# Reshaping an antibody against a DUF302 domain-containing protein

A lysine projected from a helix of the target, a DUF302 domain-containing protein from Actinomycetes, into the space between the two chains of an antibody Fv. It offered both a charged tip to pair with and a hydrocarbon stem to lie against. All structures and binding outcomes here were predicted by computer rather than measured, with designs judged by how a model scored their interfaces.

Target sequence: MNLRTRHLQVFGVIDHAAAARTAGLTMLFETVIVFGNPAVGTALMLADPRIGYDLPMRMLVRALPTGGSEIVYRDPMTLASEYDLADVVPVLEKLSSLLLDIADGIR

Starting antibody: VH: EVQLVESGGGLIQPGGSLRLSCAASGLTLSSYDMSWVRQAPGKGLEWVSVLYHSGNTFYAGSVKGRFTISRDNSKNTLYLQMNSLRAEDTAVYYCARDRAFSGFGVWGQGTTVTVSS VL: DIQMTQSPSSLSASVGDRVTITCRASQSVKFGVNWYQQKPGKAPKLLIYATNNLESGVPSRFSGSGSGTDFTLTISSLQPEDFATYYCQQEGTSSPYTFGPGTKVDIK

Predicted complex (target, then binder):
């Protein structure tokens, strides 16, 4: 995943399979990437500060039992129904488009 | 190679209607945000409208209520329906791929609309 | 709405000159400024996006900088193909786009 070309900062990577191994357990590859752009996040939080609970954005990349992988992420447009974001709907639209583009680039 | 080709421009009287088309090749329109940008003769660029991949639309105040952006996915074509045309709508109209937070990366060559008595 | 101005409105320069074009916003720009080049009879071409990122295929003599309300496009050594009009464009929150009025760069 090339988040740098999209001006996104990686805030964290959560490797669940590695964590399972430290507990003596085995699971398929499953990794969460936590990332964002501070300007985008700030614009959303200035509209409704409570949205900080759901930021920054995350993507899950996991192995499938059948082989291959999948990418799972929340469409930012769903946040429009949970927070007071009427004045920044275009920001959510752009973020939704950016996440789709990143997910397609991984595949 | 990504290409955008506009068509449908022409001479129209004030109050008239015209539909512009933007045929895309090398990209699937339903996966991208698309904008119309216009340029009056001898003037600068003015953003007109965006159609987000979600299907939602936004318009510049100068055209809101008169223009409608849409797409036909089976034809991979973007449209701008322009109603109640005025002299100030005279411009070259470009369609462009709107990259989120990253500018308009691909432009068509434009189609000319002239609104004149 | 955010109003964008550009300075100068036009300039004359020689090949090899360092050229600086300024773009000013009426209020703080949230997502940076994009810069476009347009030659007569042609569509605009993206040069710089998000203030300081060079678009693929654009020569490295083009660079962008700025923050807040003040942004700059610099051409380090003007070439014959750089005579054109240059536009800045902001990305905003509620009204997503505004272009500056343009700066024409002519041969001296």
């Amino acid at each position: 995943m090339n988040l740098r070309t999209r001006h996104l900062q990686v805030f964290g990577v959560i490797d669940h399979a590695a964590a399972a191994r430290t507990a003596g357990l085995t699971m398929l590859f499953e990794t969460v990437i936590v990332f964002g752009n501070p300007a985008v996040g700030t614009a959303l939080m200035l509209a409704d500060p409570r949205i900080g609970y759901d930021l920054p954005m995350r993507m899950l990349v996991r192995a499938l039992p059948t082989g291959g992988s999948e990418i799972v992420y929340r469409d930012p447009m769903t946040l429009a129904s949970e927070y007071d974001l009427a004045d920044v709907v275009p920001v959510l639209e752009k973020l939704s488009s950016l996440l789709l583009d990143i997910a397609d680039g991984i595949r | 190679e990504v290409q955008l080709v506009e068509s449908g421009g022409g001479l129209i009287q004030p109050g008239g209607s015209l539909r512009l088309s933007c045929a895309a090749s090398g990209l699937t329109l339903s996966s991208y945000d698309m904008s119309w940008v216009r340029q009056a003769p001898g003037k600068g660029l003015e953003w007109v409208s965006v159609l987000y991949h979600s299907g939602n639309t936004f318009y510049a105040g100068s055209v809101k209520g008169r223009f409608t952006i849409s797409r036909d996915n089976s034809k991979n074509t973007l449209y701008l329906q322009m109603n109640s045309l005025r002299a100030e709508d005279t411009a070259v109209y470009y369609c462009a791929r709107d990259r989120a937070f990253s500018g308009f990366g691909v432009w068509g060559q434009g189609t000319t609309v002239t609104v004149s008595s | 709405d955010i109003q964008m101005t550009q300075s100068p409105s036009s300039l004359s320069a020689s090949v090899g000159d360092r050229v600086t074009i300024t773009c000013r916003a009426s209020q703080s720009v949230k997502f940076g400024v994009n810069w476009y080049q347009q030659k007569p009879g042609k569509a605009p071409k993206l040069l710089i996006y998000a203030t300081n990122n060079l678009e693929s295929g654009v020569p490295s003599r083009f660079s962008g900088s700025g923050s807040g309300t003040d942004f700059t496009l610099t051409i380090s050594s003007l070439q014959p193909e750089d005579f054109a009009t240059y536009y800045c464009q902001q990305e905003g929150t509620s009204s997503p786009y505004t272009f500056g009025p343009g700066t024409k760069v002519d041969i001296k």

Numbering runs sequentially along each chain, not by an antibody scheme.

The lysine, target K94, formed a salt bridge with light-chain E91 and was flanked by light-chain Y97 and heavy-chain A100 and F101. Heavy-chain CDR-H1 and CDR-H2 followed the same helix, hydrogen bonding to target E93 and S97. Light-chain F31 covered a nonpolar patch of target A39, V40, A43 and V91, while light-chain Y49 and N53 met target H7.

Each mutant was compared with the reference, the best design so far, initially the starting antibody.

## Light-chain K30S

K30S was predicted to leave binding about the same and was not kept. Lysine and serine alike only grazed target A39, so this CDR-L1 position apparently had little to lose.

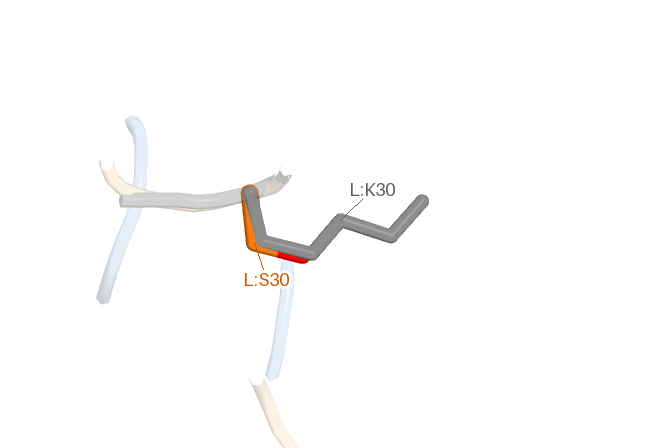
Light-chain K30S is shown with the old side chain gray and the new one orange; target residues, blue in close-ups, are too distant to appear here. The close-ups each come from a single predicted structure, whose polar contacts are dashed; the description keeps to bonds found in a majority of the models.

## Heavy-chain Y52F and H53Y, light-chain T93I

This mutant was less likely to bind, by the model, and was dropped. Without its hydroxyl, heavy-chain residue 52 shifted from target P90 and E93 to E93 and K94. Heavy-chain Y53 hydrogen bonded to target S96 where histidine had bonded to S97. Light-chain I93 left target V88 for A39 and A43, both of which light-chain F31 lost, suggesting competition for one patch.

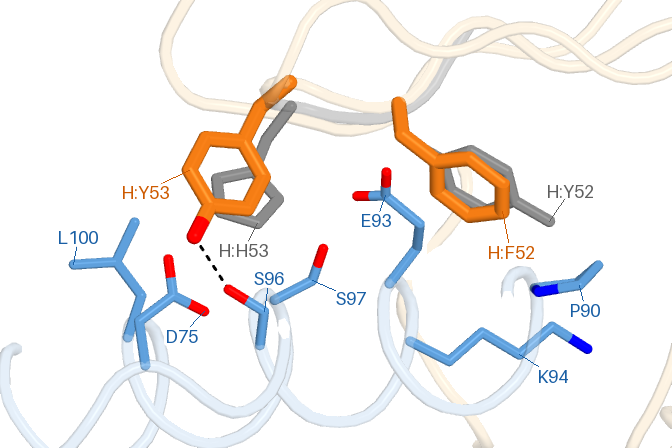
Heavy-chain H53Y and Y52F appear with target P90, E93, K94, S96, S97 and L100.

## Heavy-chain N56W, light-chain Y49F and E91N

These substitutions were predicted to weaken binding greatly, so the reference stood. The model could not place the mutant reliably. Bulky tryptophan replaced a hydrogen-bond partner of target E93, and neutral asparagine replaced the charge paired with target K94. Either could have mattered, as could losing the hydroxyl from the ring beside target H7.

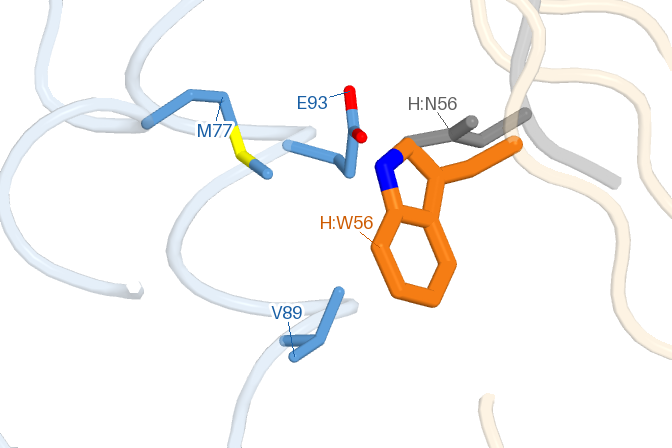
Heavy-chain N56W appears with target M77, V89 and E93.

## Heavy-chain D33T

D33T was inferior by the score and was discarded. Threonine preserved the hydrogen bond to target S97, so the missing negative charge may have been the cost. Elsewhere, heavy-chain R97 paired with target D101 but approached the like-charged target R6, and heavy-chain F58 lost target V89.

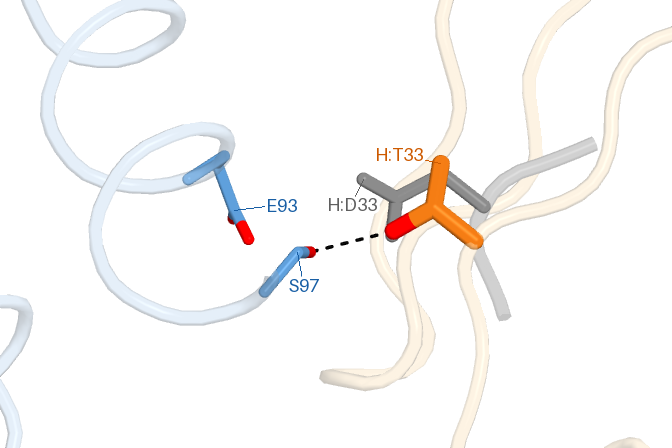
Heavy-chain D33T is shown beside target E93 and S97.

## Heavy-chain D33K and A100E, light-chain T93Y

This combination was predicted to bind far worse and was set aside. No dependable structure emerged. It reversed a charge beside target S97, put an acid where a small alanine had touched target K94, and introduced a large ring near target V88 and V91. Repulsion and crowding were both plausible.

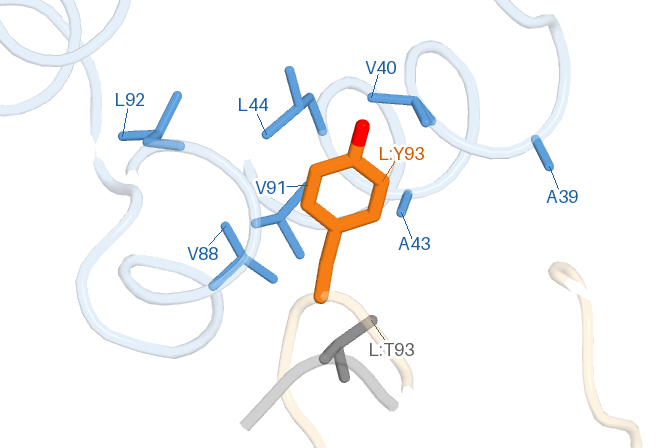
Light-chain T93Y, laid onto the reference pose, appears with target A39, V40, A43, V88 and V91.

## Heavy-chain Y52I, light-chain Y49L, N53S and T93S

By the model, this mutant was much less likely to bind, leaving the reference unchanged. Its position on the target was uncertain. All four side chains shrank, which may have thinned the packing at target P90, E93, H7, V88 and V91 simultaneously.

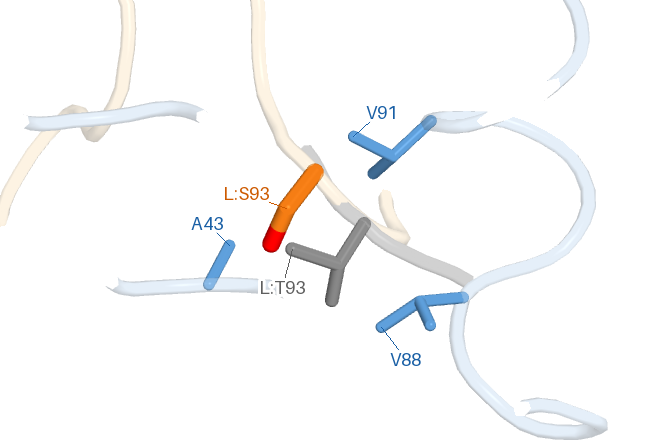
Light-chain T93S is drawn with target A43, V88 and V91.

## Heavy-chain F58Y, light-chain E91D, T93R and S94T

The four substitutions were predicted to weaken binding and were not retained. Light-chain R93 touched target A43 instead of V88 and V91, perhaps a poor exchange for a long, charged residue on a nonpolar surface. Light-chain D91 kept the salt bridge to target K94, and light-chain T94 stayed peripheral. Heavy-chain Y58 traded target V89 for E93.

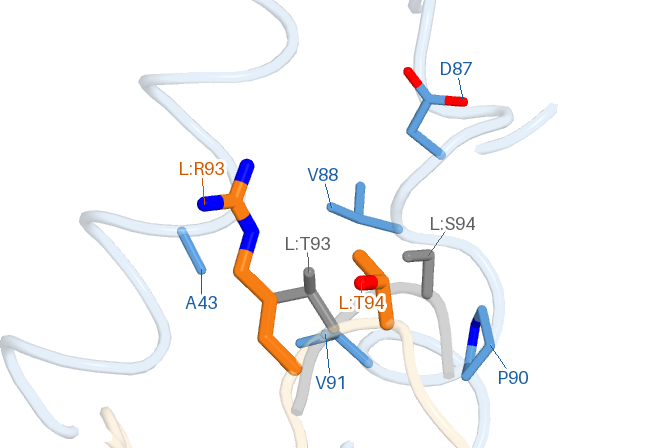
Light-chain T93R and S94T appear with target A43, D87, V88, P90 and V91.

## Heavy-chain F101V, light-chain F31L, N53H and E91N

This mutant was far inferior by the score and was rejected. Its contacts could not be read with confidence. It removed both phenylalanine rings touching target V40, neutralized the partner of target K94 and replaced the hydrogen-bond partner of target H7, so several losses may have added up.

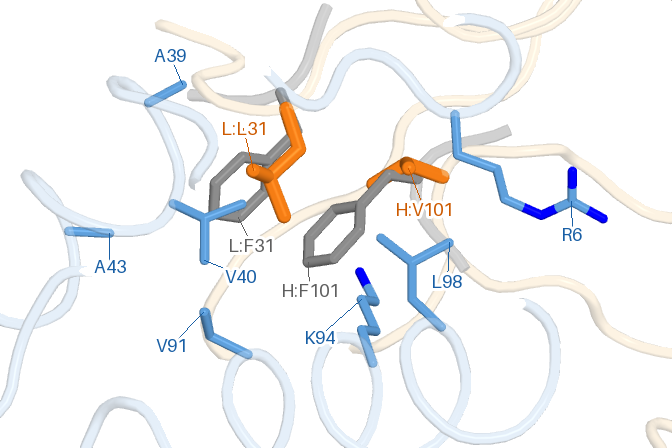
Light-chain F31L and heavy-chain F101V appear with target A39, V40, A43, V91, K94 and L98.

## Light-chain E91D

Alone, E91D was about as likely to bind as the reference, by the model, and glutamate stayed. The shorter acid still reached target K94, suggesting that exact length mattered little while the salt bridge survived.

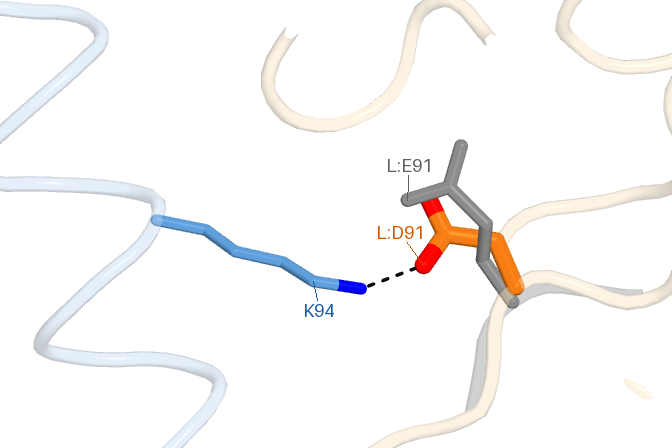
Light-chain E91D is shown beside target K94.

## Heavy-chain Y52R, light-chain F31T and Y97F

This trio was predicted to bind worse and was dropped. Heavy-chain R52 left target P90 and brought a positive charge near K94, probably an unfavorable pairing. Light-chain T31 gave up the nonpolar patch that phenylalanine had covered, and light-chain F97 only brushed target K94. Light-chain N53 also lost target H7.

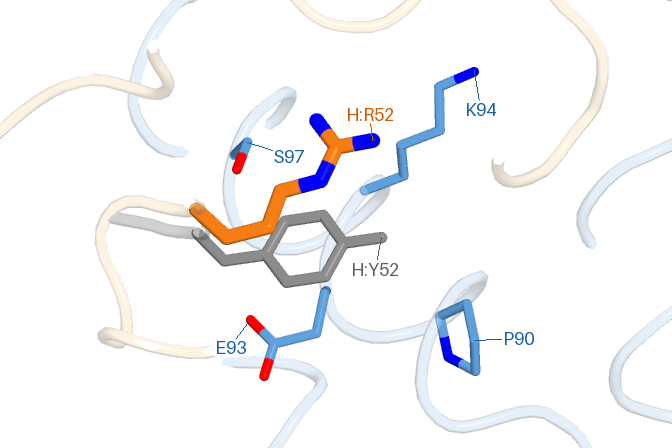
Heavy-chain Y52R is drawn with target P90, E93, K94 and S97.

## Heavy-chain S31T, Y52F, H53Y and S54T

Together these substitutions were predicted to strengthen binding, and the mutant became the reference. Heavy-chain F52 added target K94 to its contacts with P90 and E93, while heavy-chain Y53 hydrogen bonded to target S96 rather than S97. Heavy-chain T54 kept the hydrogen bond to target E93 and, with an extra methyl group, also rested against it. Heavy-chain T31 only skimmed target L100. Light-chain Y97 gained a hydrogen bond to target K94.

Closer packing along the helix was a plausible cause. Y52F and H53Y had also appeared in an inferior mutant with light-chain T93I, so the accompanying substitutions evidently mattered.

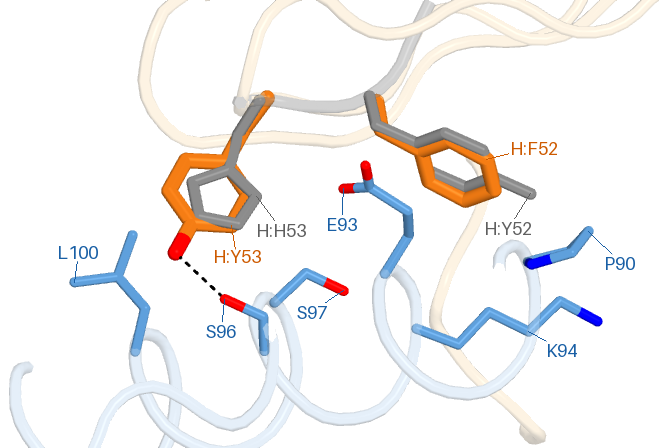
Heavy-chain H53Y and Y52F are shown with target P90, E93, K94, S96, S97 and L100.

## Heavy-chain Y32S, D98P and R99E

This mutant was superior by the score and took over as the reference. None of the three positions touched the target steadily, before or after, so direct contacts did not explain the gain. Reshaped loops may have helped their neighbors: heavy-chain T31 now lay against target L100, and heavy-chain A100 reached target L98. Light-chain Y49 gained a hydrogen bond to the target T5 backbone, while light-chain Y97 lost its bond to target K94.

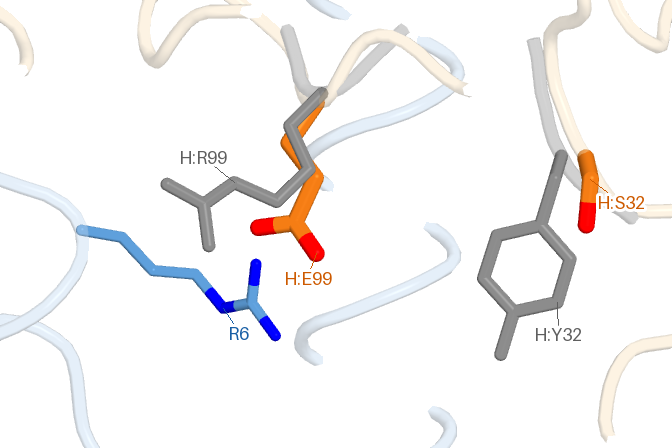
Heavy-chain R99E and Y32S appear with target R6.

## Heavy-chain D33P, F52Y and A100P, light-chain N53D

The model rated this mutant less likely to bind, and it was discarded. Heavy-chain P33 lost the hydrogen bond to target S97, and heavy-chain Y52 and P100 both let go of target K94. New salt bridges, from light-chain D53 to target R6 and heavy-chain E99 to target R4, apparently did not compensate.

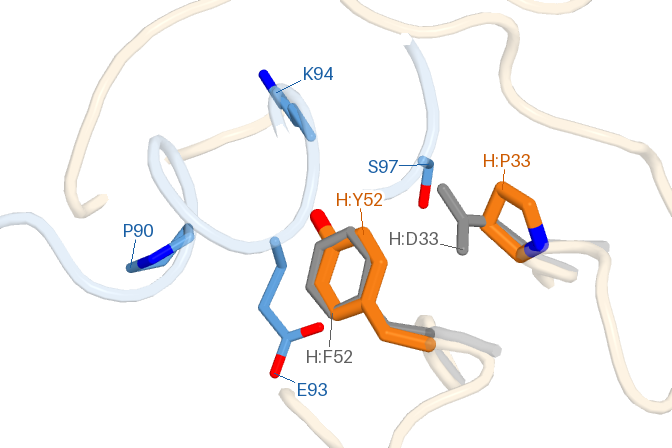
Heavy-chain F52Y and D33P appear with target P90, E93, K94 and S97.

## Light-chain S94Q

S94Q was comparable by the score, so serine remained. Glutamine reached far enough to hydrogen bond with target D87, which serine had only grazed. Such a bond at the rim may merely have replaced one with water.

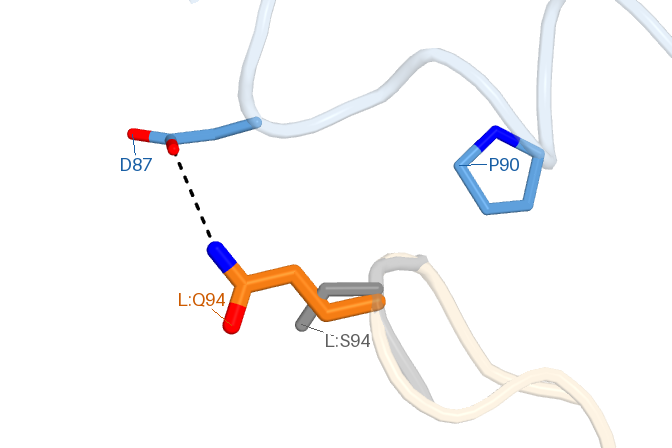
Light-chain S94Q is shown beside target D87 and P90.

## Heavy-chain F58I

F58I was predicted to bind about as well as the reference and was not adopted. Isoleucine kept target P90 but lost V89, and heavy-chain F52 slipped off target P90 and K94. The ring at heavy-chain position 58 thus seemed dispensable.

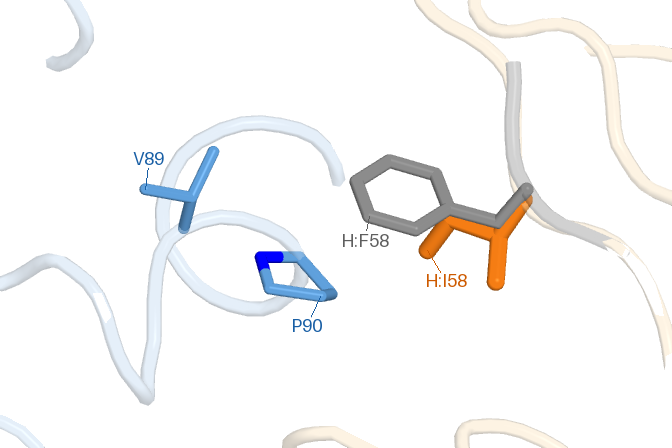
Heavy-chain F58I is drawn with target V89 and P90.

## Heavy-chain D33M

D33M was predicted to weaken binding, and aspartate stayed. Methionine touched target K94 and S97 but lost the hydrogen bond to S97, while heavy-chain F52 lost target K94. Since threonine had kept that bond and still fallen short, the position probably favored a carboxylate, perhaps because the target lysine was nearby.

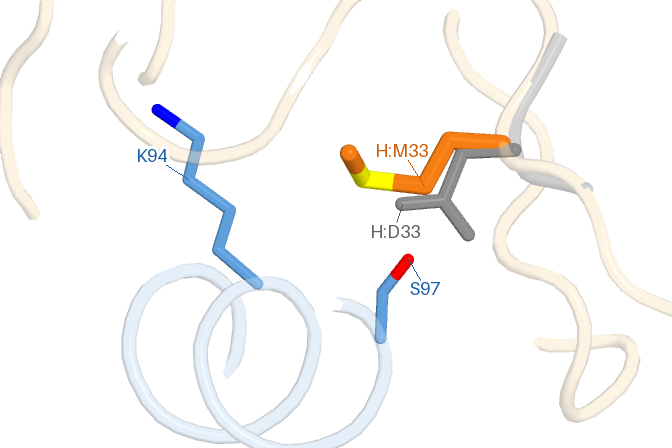
Heavy-chain D33M appears with target K94 and S97.

## Heavy-chain F101M, light-chain F31L and Y97L

This mutant was inferior by the score and was set aside. Heavy-chain M101 lost target V91, light-chain L31 lost target A43 and V91, and light-chain L97 no longer held target K94. The replacements were all hydrophobic but seemingly could not cover what the broad rings had.

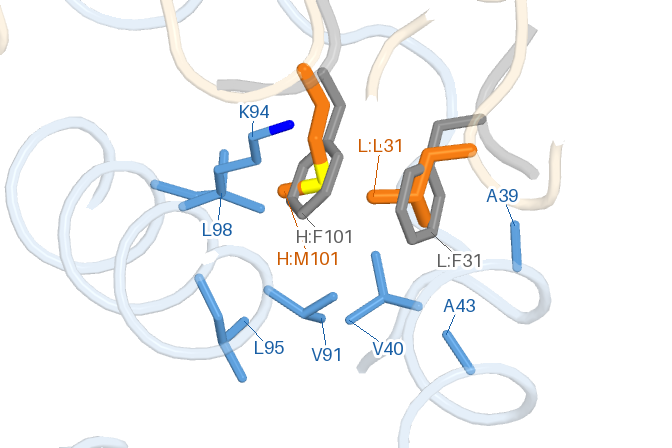
Heavy-chain F101M and light-chain F31L appear with target A39, V40, A43, V91, K94 and L98.

## Light-chain G92P

G92P was predicted to bind better and became the reference. Glycine had brushed target V91 and K94, and proline only brushed K94, so the benefit was probably indirect. Proline restricts the backbone and may have steadied CDR-L3, where light-chain P96 now met target P90 as heavy-chain F52 released it.

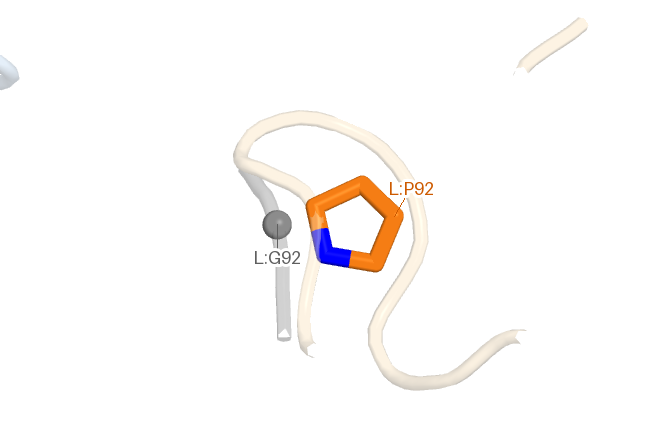
Light-chain G92P is shown with no target residue near enough to draw.

## The resulting antibody

The best design carried heavy-chain S31T, Y32S, Y52F, H53Y, S54T, D98P and R99E with light-chain G92P. It was predicted to bind far better than the start, with a confidently modelled interface.

Final sequence: VH: EVQLVESGGGLIQPGGSLRLSCAASGLTLSTSDMSWVRQAPGKGLEWVSVLFYTGNTFYAGSVKGRFTISRDNSKNTLYLQMNSLRAEDTAVYYCARPEAFSGFGVWGQGTTVTVSS VL: DIQMTQSPSSLSASVGDRVTITCRASQSVKFGVNWYQQKPGKAPKLLIYATNNLESGVPSRFSGSGSGTDFTLTISSLQPEDFATYYCQQEPTSSPYTFGPGTKVDIK

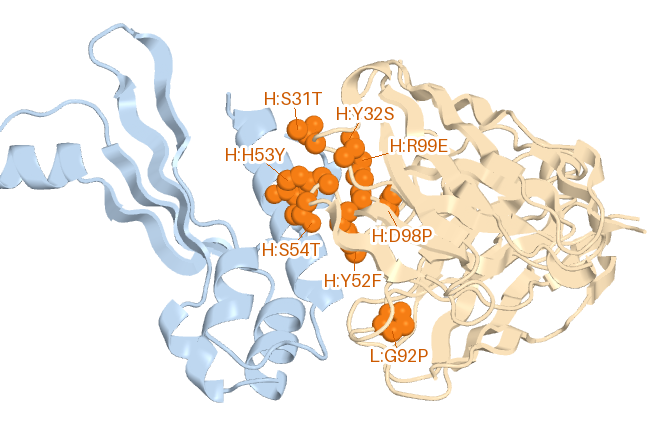
The final complex shows the target in pale blue, the antibody in pale orange and the substituted side chains as orange spheres.

## What this target wanted from a binder

The predictions favored enclosing target K94 with an acid at light-chain 91, either glutamate or aspartate, and aromatic rings at heavy-chain 52 and 101 and light-chain 97. On the adjoining nonpolar patch, they favored light-chain F31 beside T93, although neither was varied alone.

Along the helix, they favored heavy-chain D33 for target S97, heavy-chain Y53 for target S96 and L100, and small polar residues at heavy-chain 54 and 56 for target E93. Residues with little direct contact counted too: light-chain P92 helped on its own, and heavy-chain S32, P98 and E99 helped as a group. In the final model, heavy-chain E99 and light-chain E55 both paired with target R4. Light-chain 30 and 94 and heavy-chain 58 each tolerated a substitution without benefit.

The clearest thing to avoid was replacing heavy-chain D33. Combined mutants also argued, less specifically, against neutralizing light-chain 91, adding positive charge near target K94, enlarging light-chain 93, or trading the central aromatic rings for nonaromatic side chains.